Tuning a nanobody against an AAA family ATPase

The target was an AAA family ATPase from Lactococcus lactis.

Target sequence: MAATIIKDGVTMIKDGVRIVIYGESFIDKSMTAQALSLATGIPYIPKPSEQRLLQSLFSKNEPKGLSFFELASLELKKMEERIQKETIFYKEGANFISDGSVLSEWMLAISYMNLDANTKSYKPKYLLRQLLNISDKKSSDLYLQAYGQVAKLHAKEWYSHVIELQEEQKEGLSAELKISLRGAFQNIGLEPINIIGNEIEKIDKIIQLLNLPQILSSKEALQQAKS

Starting nanobody, numbered sequentially along the chain: QVQLAETGGGLVQPGGARTLSCAASESVSSIEGIGWYRQAPGKPRELVAEIFKNGKIIYGDSLKGRFTISRDNAANTVNLQMNNLAPEDTALYYCNAHKQPRNRIYSYWGQGTQVTVSS

Here is the predicted structure of the unmutated complex.
């Protein structure tokens, strides 16, 4: 039974499917989300463009050299854009497939703030290490926690299903981050659905488990998403 | 809460056959998706076969039609018939179920049963 909403004394059944997808591979995640949208006809919400926002906020092409608070501002703006787009669909009771989630992307972004200057591959444990070592750790922790509460509230209210994609071979999220992400969703009543399989199998399984409409085969949808 | 119990594992010679059975604590016909996954040492877990409430079946790509999944409502089991087994099929085989008791889908795992294919 879908969640029920009472408005003006009338019980309403919330029937929109508001899917968010997170996982171990950023490229495979976006491709799976796009292919699922093509296969089902459900609107795709892309992740916010970091490049556009860096240029708009800081006149820069990459996050290197930004202070902690500049990086936090960037991530706050990404969250705002995601919330705005998802809210439009939510208020109309419409379906959507979001590439990432407000909660998972916030936690990943916190990890990225501990970036080595010679790499663009952030490891989640660097954020924890950075927070423990900075002189303003207490203030930074409180700030991040406050924003995490906004992400949790939005996820709790807006998302109907959370998909966790399993990467077959490539290094993905650390075991620590996976546990933290699952726990965060579970604490707000959203059980991540772990999807295991190759590219086509993942799309097929999501469609069947959620009983989604299908207007293209998963193979055709994946081919279109890749091009 | 769905409890799952796998049986039927063991030692099999190459080219042999074996049937795995997954007994569920709830009706297998009411479960949104139930099926089999496997994990060989040092490898990620992969899909073997899954049967959905509407009767559709998805097979893992690596199996090439050697395995068949079926639902036995009388025994309340989901069975995996494995034919022409090879050493690469050696793995711990897990039963997995997805159940939607309200507006959320939950995932449940069995403890697994070992299938070993040796010459």
């Amino acid at each position: 039974m879908a969640a029920t909403i009472i408005k003006d004394g009338v019980t309403m059944i919330k029937d929109g499917v508001r899917i968010v997808i997170y996982g171990e591979s950023f490229i495979d995640k976006s491709m799976t989300a796009q292919a699922l949208s093509l296969a089902t006809g459900i609107p795709y919400i892309p992740k916010p463009s970091e490049q556009r926002l860096l240029q708009s906020l800081f006149s820069k092409n990459e996050p290197k050299g930004l202070s902690f608070f500049e990086l936090a501002s960037l991530e706050l703006k990404k969250m705002e854009e995601r919330i705005q787009k998802e809210t439009i669909f939510y208020k109309e009771g419409a379906n959507f497939i979001s590439d990432g989630s407000v909660l998972s992307e916030w936690m990943l972004a916190i990890s990225y703030m501990n970036l080595d200057a010679n790499t663009k591959s952030y490891k989640p444990k660097y954020l924890l290490r950075q927070l423990l070592n900075i002189s303003d750790k207490k203030s930074s922790d409180l700030y991040l926690q406050a924003y995490g509460q906004v992400a949790k509230l939005h996820a709790k209210e807006w998302y109907s299903h959370v998909i966790e994609l399993q990467e077959e071979q490539k290094e993905g999220l650390s075991a620590e981050l996976k546990i933290s992400l699952r726990g965060a969703f579970q604490n707000i009543g959203l059980e991540p659905i772990n999807i295991i399989g190759n590219e086509i199998e993942k799309i097929d399984k999501i469609i069947q488990l959620l009983n989604l409409p299908q207007i293209l085969s998963s193979k055709e949808a994946l081919q279109q998403a890749k091009s | 809460q769905v409890q799952l119990a796998e049986t039927g594992g063991g030692l099999v010679q190459p080219g042999g056959a074996r049937t795995l059975s997954c007994a569920a604590s709830e009706s297998v016909s009411s479960i949104e998706g139930i099926g089999w996954y496997r994990q060989a040492p040092g490898k990620p877990r992969e899909l073997v076969a899954e049967i959905f409430k509407n009767g559709k079946i998805i097979y893992g790509d690596s199996l090439k039609g050697r395995f068949t999944i079926s639902r036995d409502n009388a025994a309340n089991t989901v069975n995996l018939q494995m034919n022409n087994l090879a050493p690469e099929d050696t793995a711990l085989y897990y039963c997995n179920a997805h159940k939607q008791p309200r507006n959320r889908i939950y995932s449940y795992w069995g403890q697994g049963t070992q299938v070993t294919v040796s010459s």

All structures and effects described here came from computational prediction, and none was confirmed by experiment.

We began in the nanobody's CDR3 with N103H. Asn103 only grazed the target's Ser160 and His161. The design ranked far worse than the starting nanobody, which remained the current lead. The histidine variant could not be placed on the target with confidence. Such light contacts hardly explain so large a loss, though a bulkier ring may have fitted poorly or disturbed the loop.

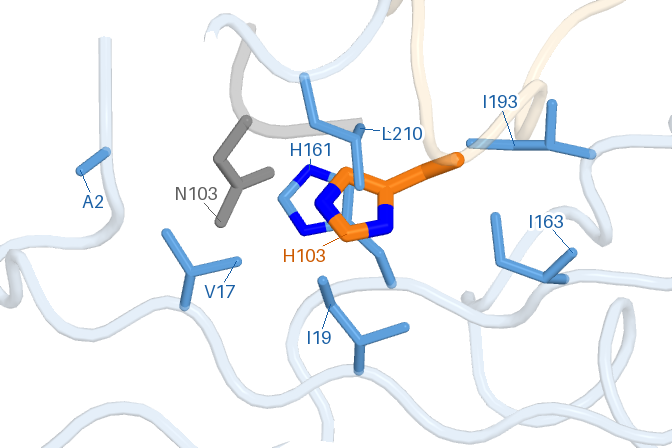
N103H overlaid on the earlier pose near target His161, Ile193 and Leu210, with the old side chain gray, the new one orange and target residues blue. The close-ups each come from a single predicted structure, whose polar contacts are dashed; some don't hold up in repeat predictions, and the text doesn't count them.

Also in CDR3, Q100R replaced a glutamine that had no consistent contact with the target. This mutation was predicted to improve binding, and the design became the current lead. Arg100 formed a hydrogen bond to the backbone of the target's Leu209. Backbone carbonyls near the end of a helix often lack partners, and arginine's longer reach probably brought a donor within range of one.

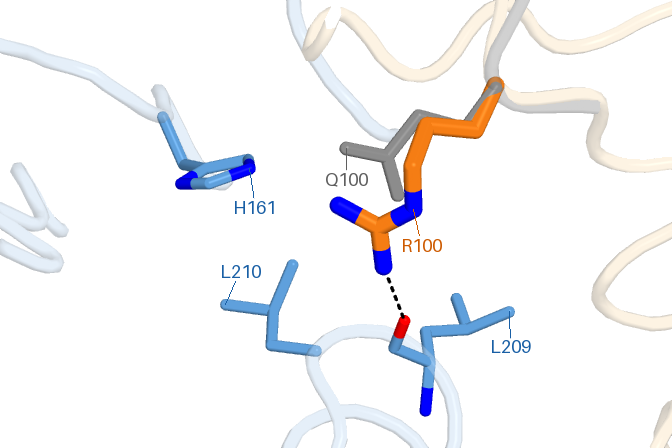
Q100R with target His161, Leu209 and Leu210.

With Arg100 in place, I105K put a lysine where the CDR3 isoleucine had nestled against target His161, Ile193 and Leu209. Predicted affinity was far lower, so Ile105 stayed. No reliable binding pose emerged. The likely reason is that a largely hydrophobic patch lost its branched, nonpolar partner and was offered a charge that is costly to bury.

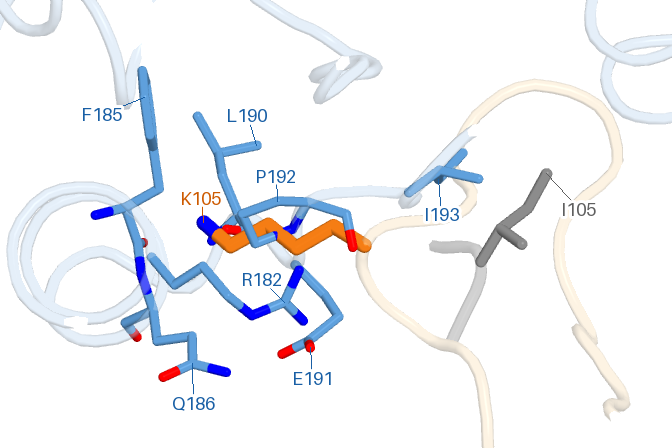
I105K overlaid on the earlier pose, with target residues including Leu190, Glu191 and Ile193.

In CDR2, F52S exchanged a phenylalanine for a small polar residue. The Phe52 ring had rested against Lys205, Gln208 and Leu209 on a target helix. This design ranked far below the current lead and was set aside. Its position on the target was uncertain, plausibly because serine could not replace the broad nonpolar face that had covered this stretch of helix.

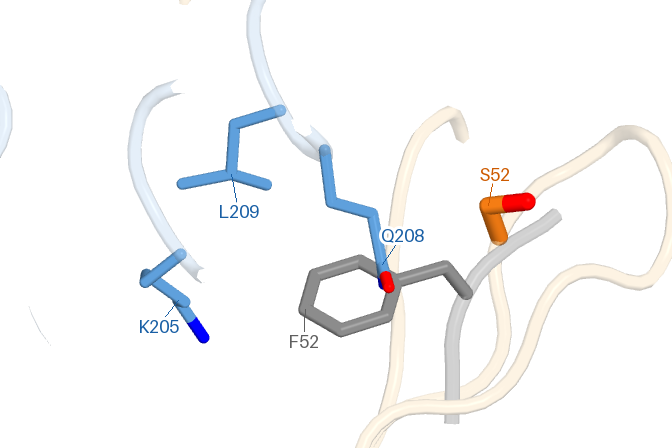
F52S with target Lys205, Gln208 and Leu209.

E32V took us to CDR1, where Glu32 just brushed the target's Leu209. The design ranked better and took over as the current lead, now carrying Val32 and Arg100. The valine settled against Leu209. A leucine side chain offers a carboxylate nothing to bond with, so a compact hydrophobic neighbor was probably the more natural match.

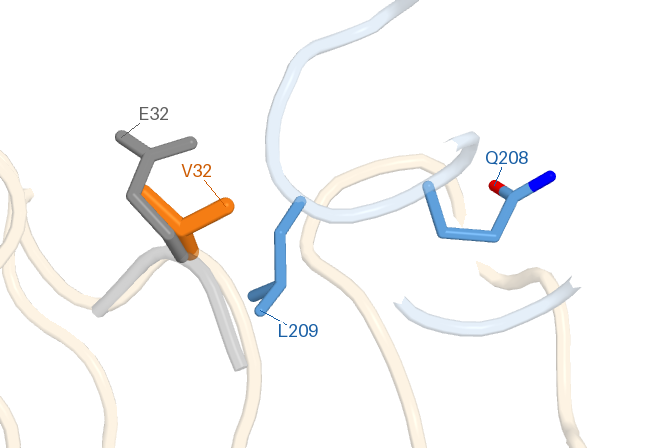
E32V with target Gln208 and Leu209.

Back in CDR2, I58G removed the side chain of Ile58, which lay against the target's Asp204. The mutation was predicted to impair binding severely and was not kept. Gly58 had no lasting contact with the target. Losing that packing surface probably mattered, and glycine's flexibility may also have loosened this part of the nanobody.

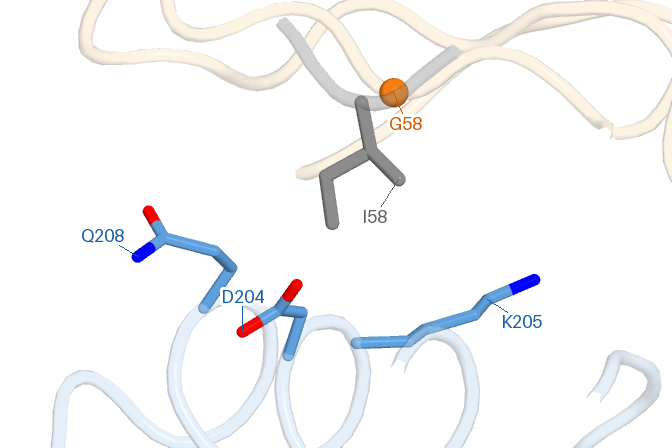
I58G with target Asp204, Lys205 and Gln208.

F52K put a long, positively charged side chain in place of the ring that met target Lys205, Gln208 and Leu209. Here predicted affinity fell far below that of the current lead, which kept Phe52. The complex could not be modelled confidently. Like serine, lysine lacks a flat hydrophobic face, and its charge may have been a further burden beside the target's Lys205.

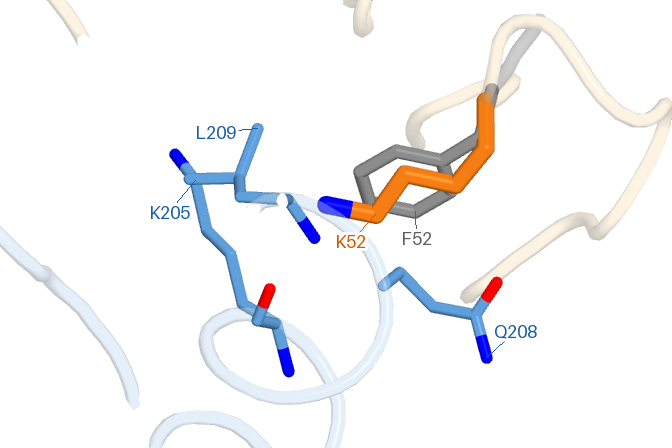
F52K overlaid on the earlier pose, with target Lys205, Gln208 and Leu209.

R100Y swapped in an aromatic residue for the CDR3 arginine that hydrogen bonded to the backbone of target Leu209. The design ranked worse, and Arg100 was retained. Tyr100 lost the hydrogen bond and made only glancing contact with the target's His161. Taken with the original glutamine, this suggested that the position rewarded a long, flexible donor more than bulk alone.

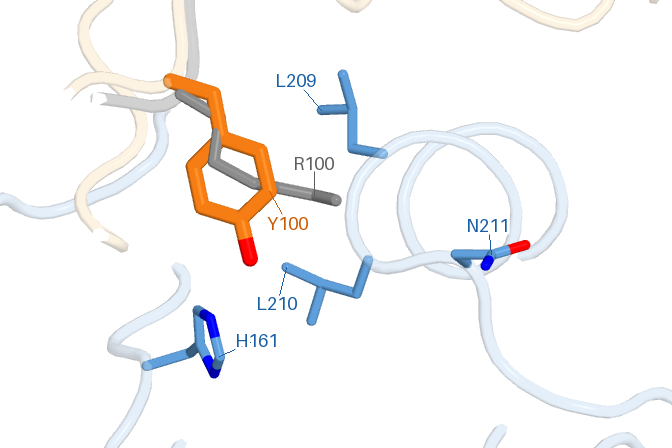
R100Y with target His161, Leu209, Leu210 and Asn211.

V32F enlarged the CDR1 residue that sat against the target's Leu209. A large drop in predicted affinity followed, leaving Val32 in the current lead. The prediction gave no dependable arrangement of the two proteins. Since valine had outranked both glutamate and phenylalanine, the site seemed to call for a side chain that was small as well as nonpolar.

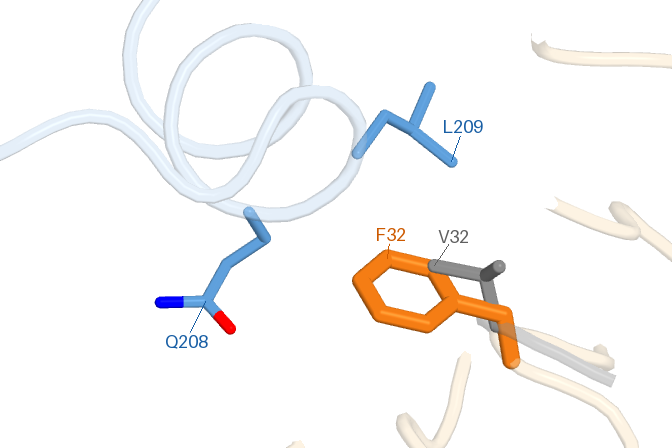
V32F with target Gln208 and Leu209.

F52M offered a flexible hydrophobic chain instead of the phenyl ring lying across target Lys205, Gln208 and Leu209. It ranked far worse than the current lead and was dropped. The pose was again unreliable. Hydrophobicity alone was apparently insufficient, perhaps because methionine lacks the ring's breadth and rigidity.

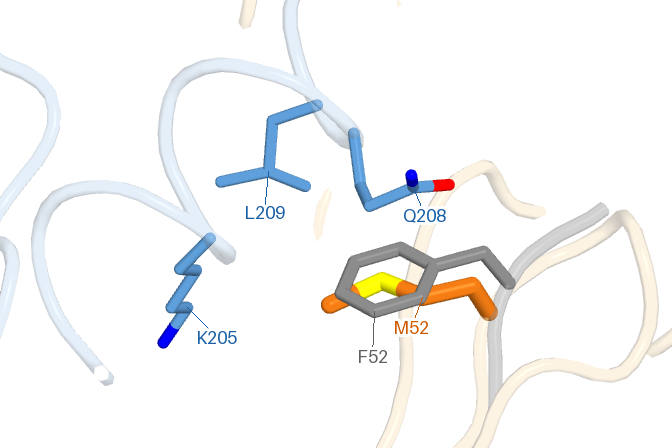
F52M with target Lys205, Gln208 and Leu209.

F52H substituted a different aromatic ring for the one facing those same target residues, Lys205, Gln208 and Leu209. This too was predicted to impair binding greatly, and Phe52 stayed. No trustworthy complex was obtained. Histidine is flat but smaller and more polar, so the substitutions at this position together pointed to a need for size, flatness and hydrophobicity at once.

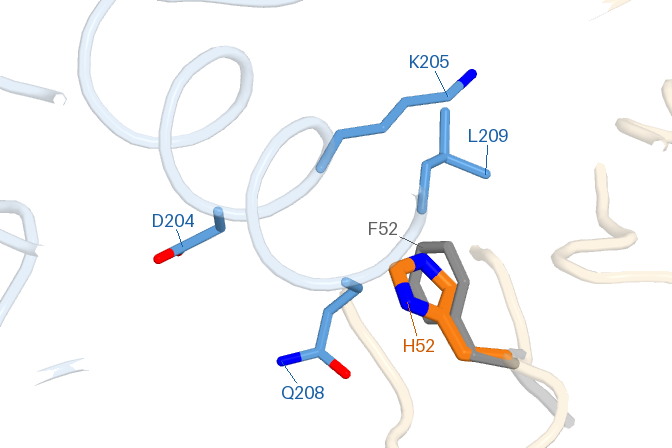
F52H overlaid on the earlier pose, with target Asp204, Lys205, Gln208 and Leu209.

I58E introduced an acid where the CDR2 isoleucine leaned on the target's Asp204. Predicted affinity was much lower, and the current lead was unchanged. The variant had no well-defined placement on the target. Repulsion from Asp204 and the nearby Glu201 may have contributed, but uncharged glycine had also ranked far worse, so the shared cause was probably the loss of isoleucine's nonpolar bulk.

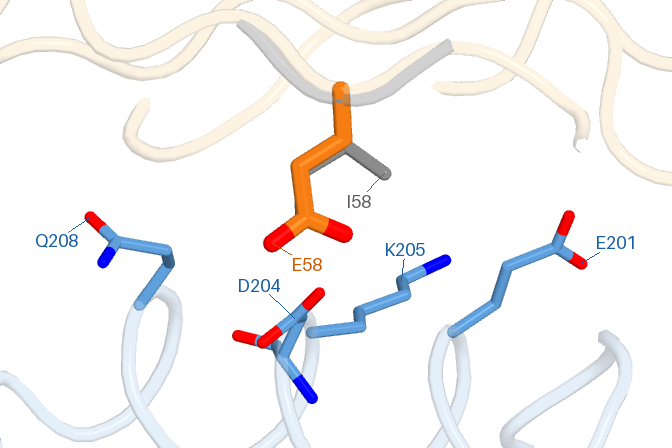
I58E overlaid on the earlier pose, with target Glu201, Asp204, Lys205 and Gln208.

R104Q shortened and neutralized a CDR3 residue. Arg104 had hydrogen bonded to the backbone of target Gly189 and rested against Leu190. The design ranked better and became the current lead, adding Gln104 to Val32 and Arg100. The glutamine kept the Leu190 contact, while its hydrogen bonds went to the backbones of target Ser160 and Glu191. An amide can both donate and accept hydrogen bonds, which may have suited the exposed backbone of these loops better than arginine's donors did.

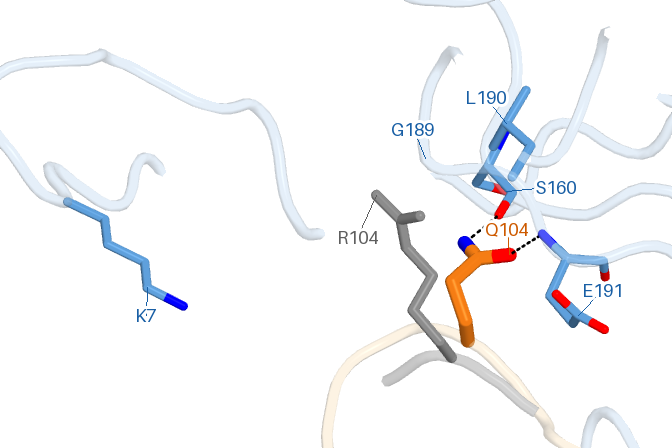
R104Q with target Ser160, Gly189, Leu190 and Glu191.

In CDR1, S29A removed the hydroxyl from a serine that did not regularly touch the target. The ranking was essentially unchanged, and the current lead kept Ser29. Ala29 also stayed clear of the target, which probably explains the indifference. Elsewhere, the contact between framework Arg45 and target Ile196 disappeared, with no evident link to the mutation.

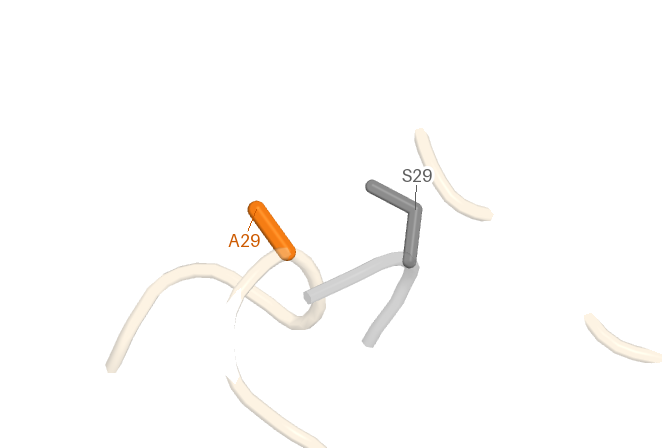
S29A with the old nanobody overlaid on the new pose and no target residue close enough to draw.

The best design overall carried E32V, Q100R and R104Q. It ranked far better than the starting nanobody, and its interface was predicted with confidence.

Final sequence: QVQLAETGGGLVQPGGARTLSCAASESVSSIVGIGWYRQAPGKPRELVAEIFKNGKIIYGDSLKGRFTISRDNAANTVNLQMNNLAPEDTALYYCNAHKRPRNQIYSYWGQGTQVTVSS

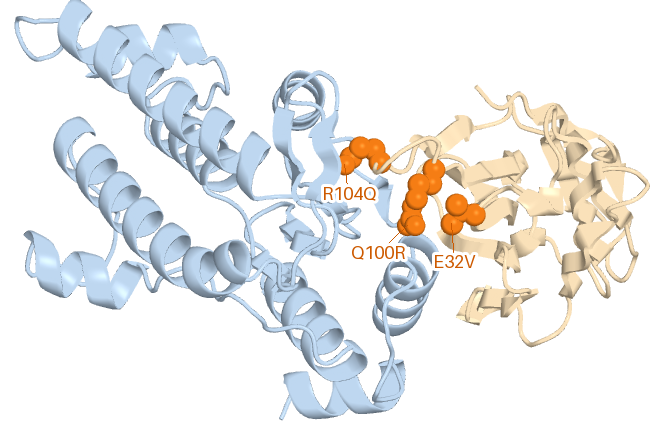
The whole final complex, with the target pale blue, the nanobody pale orange and the side chains that differ from the start as orange spheres.

So what did this target want from a binder? Above all, the predictions favored well-fitted nonpolar side chains along the target helix bearing Asp204, Lys205, Gln208 and Leu209. On the nanobody, that meant a broad phenyl ring at 52, a compact valine at 32, and isoleucines at 58 and 105, the latter also reaching target Ile193. In CDR3 they favored polar groups that met the target's backbone: Arg100 at Leu209, and Gln104 at Ser160 and Glu191. Asn103, whose final contact was a backbone hydrogen bond with target His161, was also worth keeping.

Other nanobody residues supported the modelled interface but were never varied. Glu50 formed a salt bridge with target Lys205, to which Tyr37 and His98 hydrogen bonded, and Asn54 and Lys56 met target Gln208. From the framework, Tyr37, Arg45 and Trp109 gathered around target Ile196, while Leu47 and Asp61 contacted target Glu201.

The predictions argued against trading Phe52 for a smaller, more polar or more flexible residue, against a charge at 58 or 105, and against stripping the side chain from 58. They also disfavored the rings tried at 32, 100 and 103, where a small nonpolar group, a long hydrogen bond donor and a short amide, respectively, ranked best.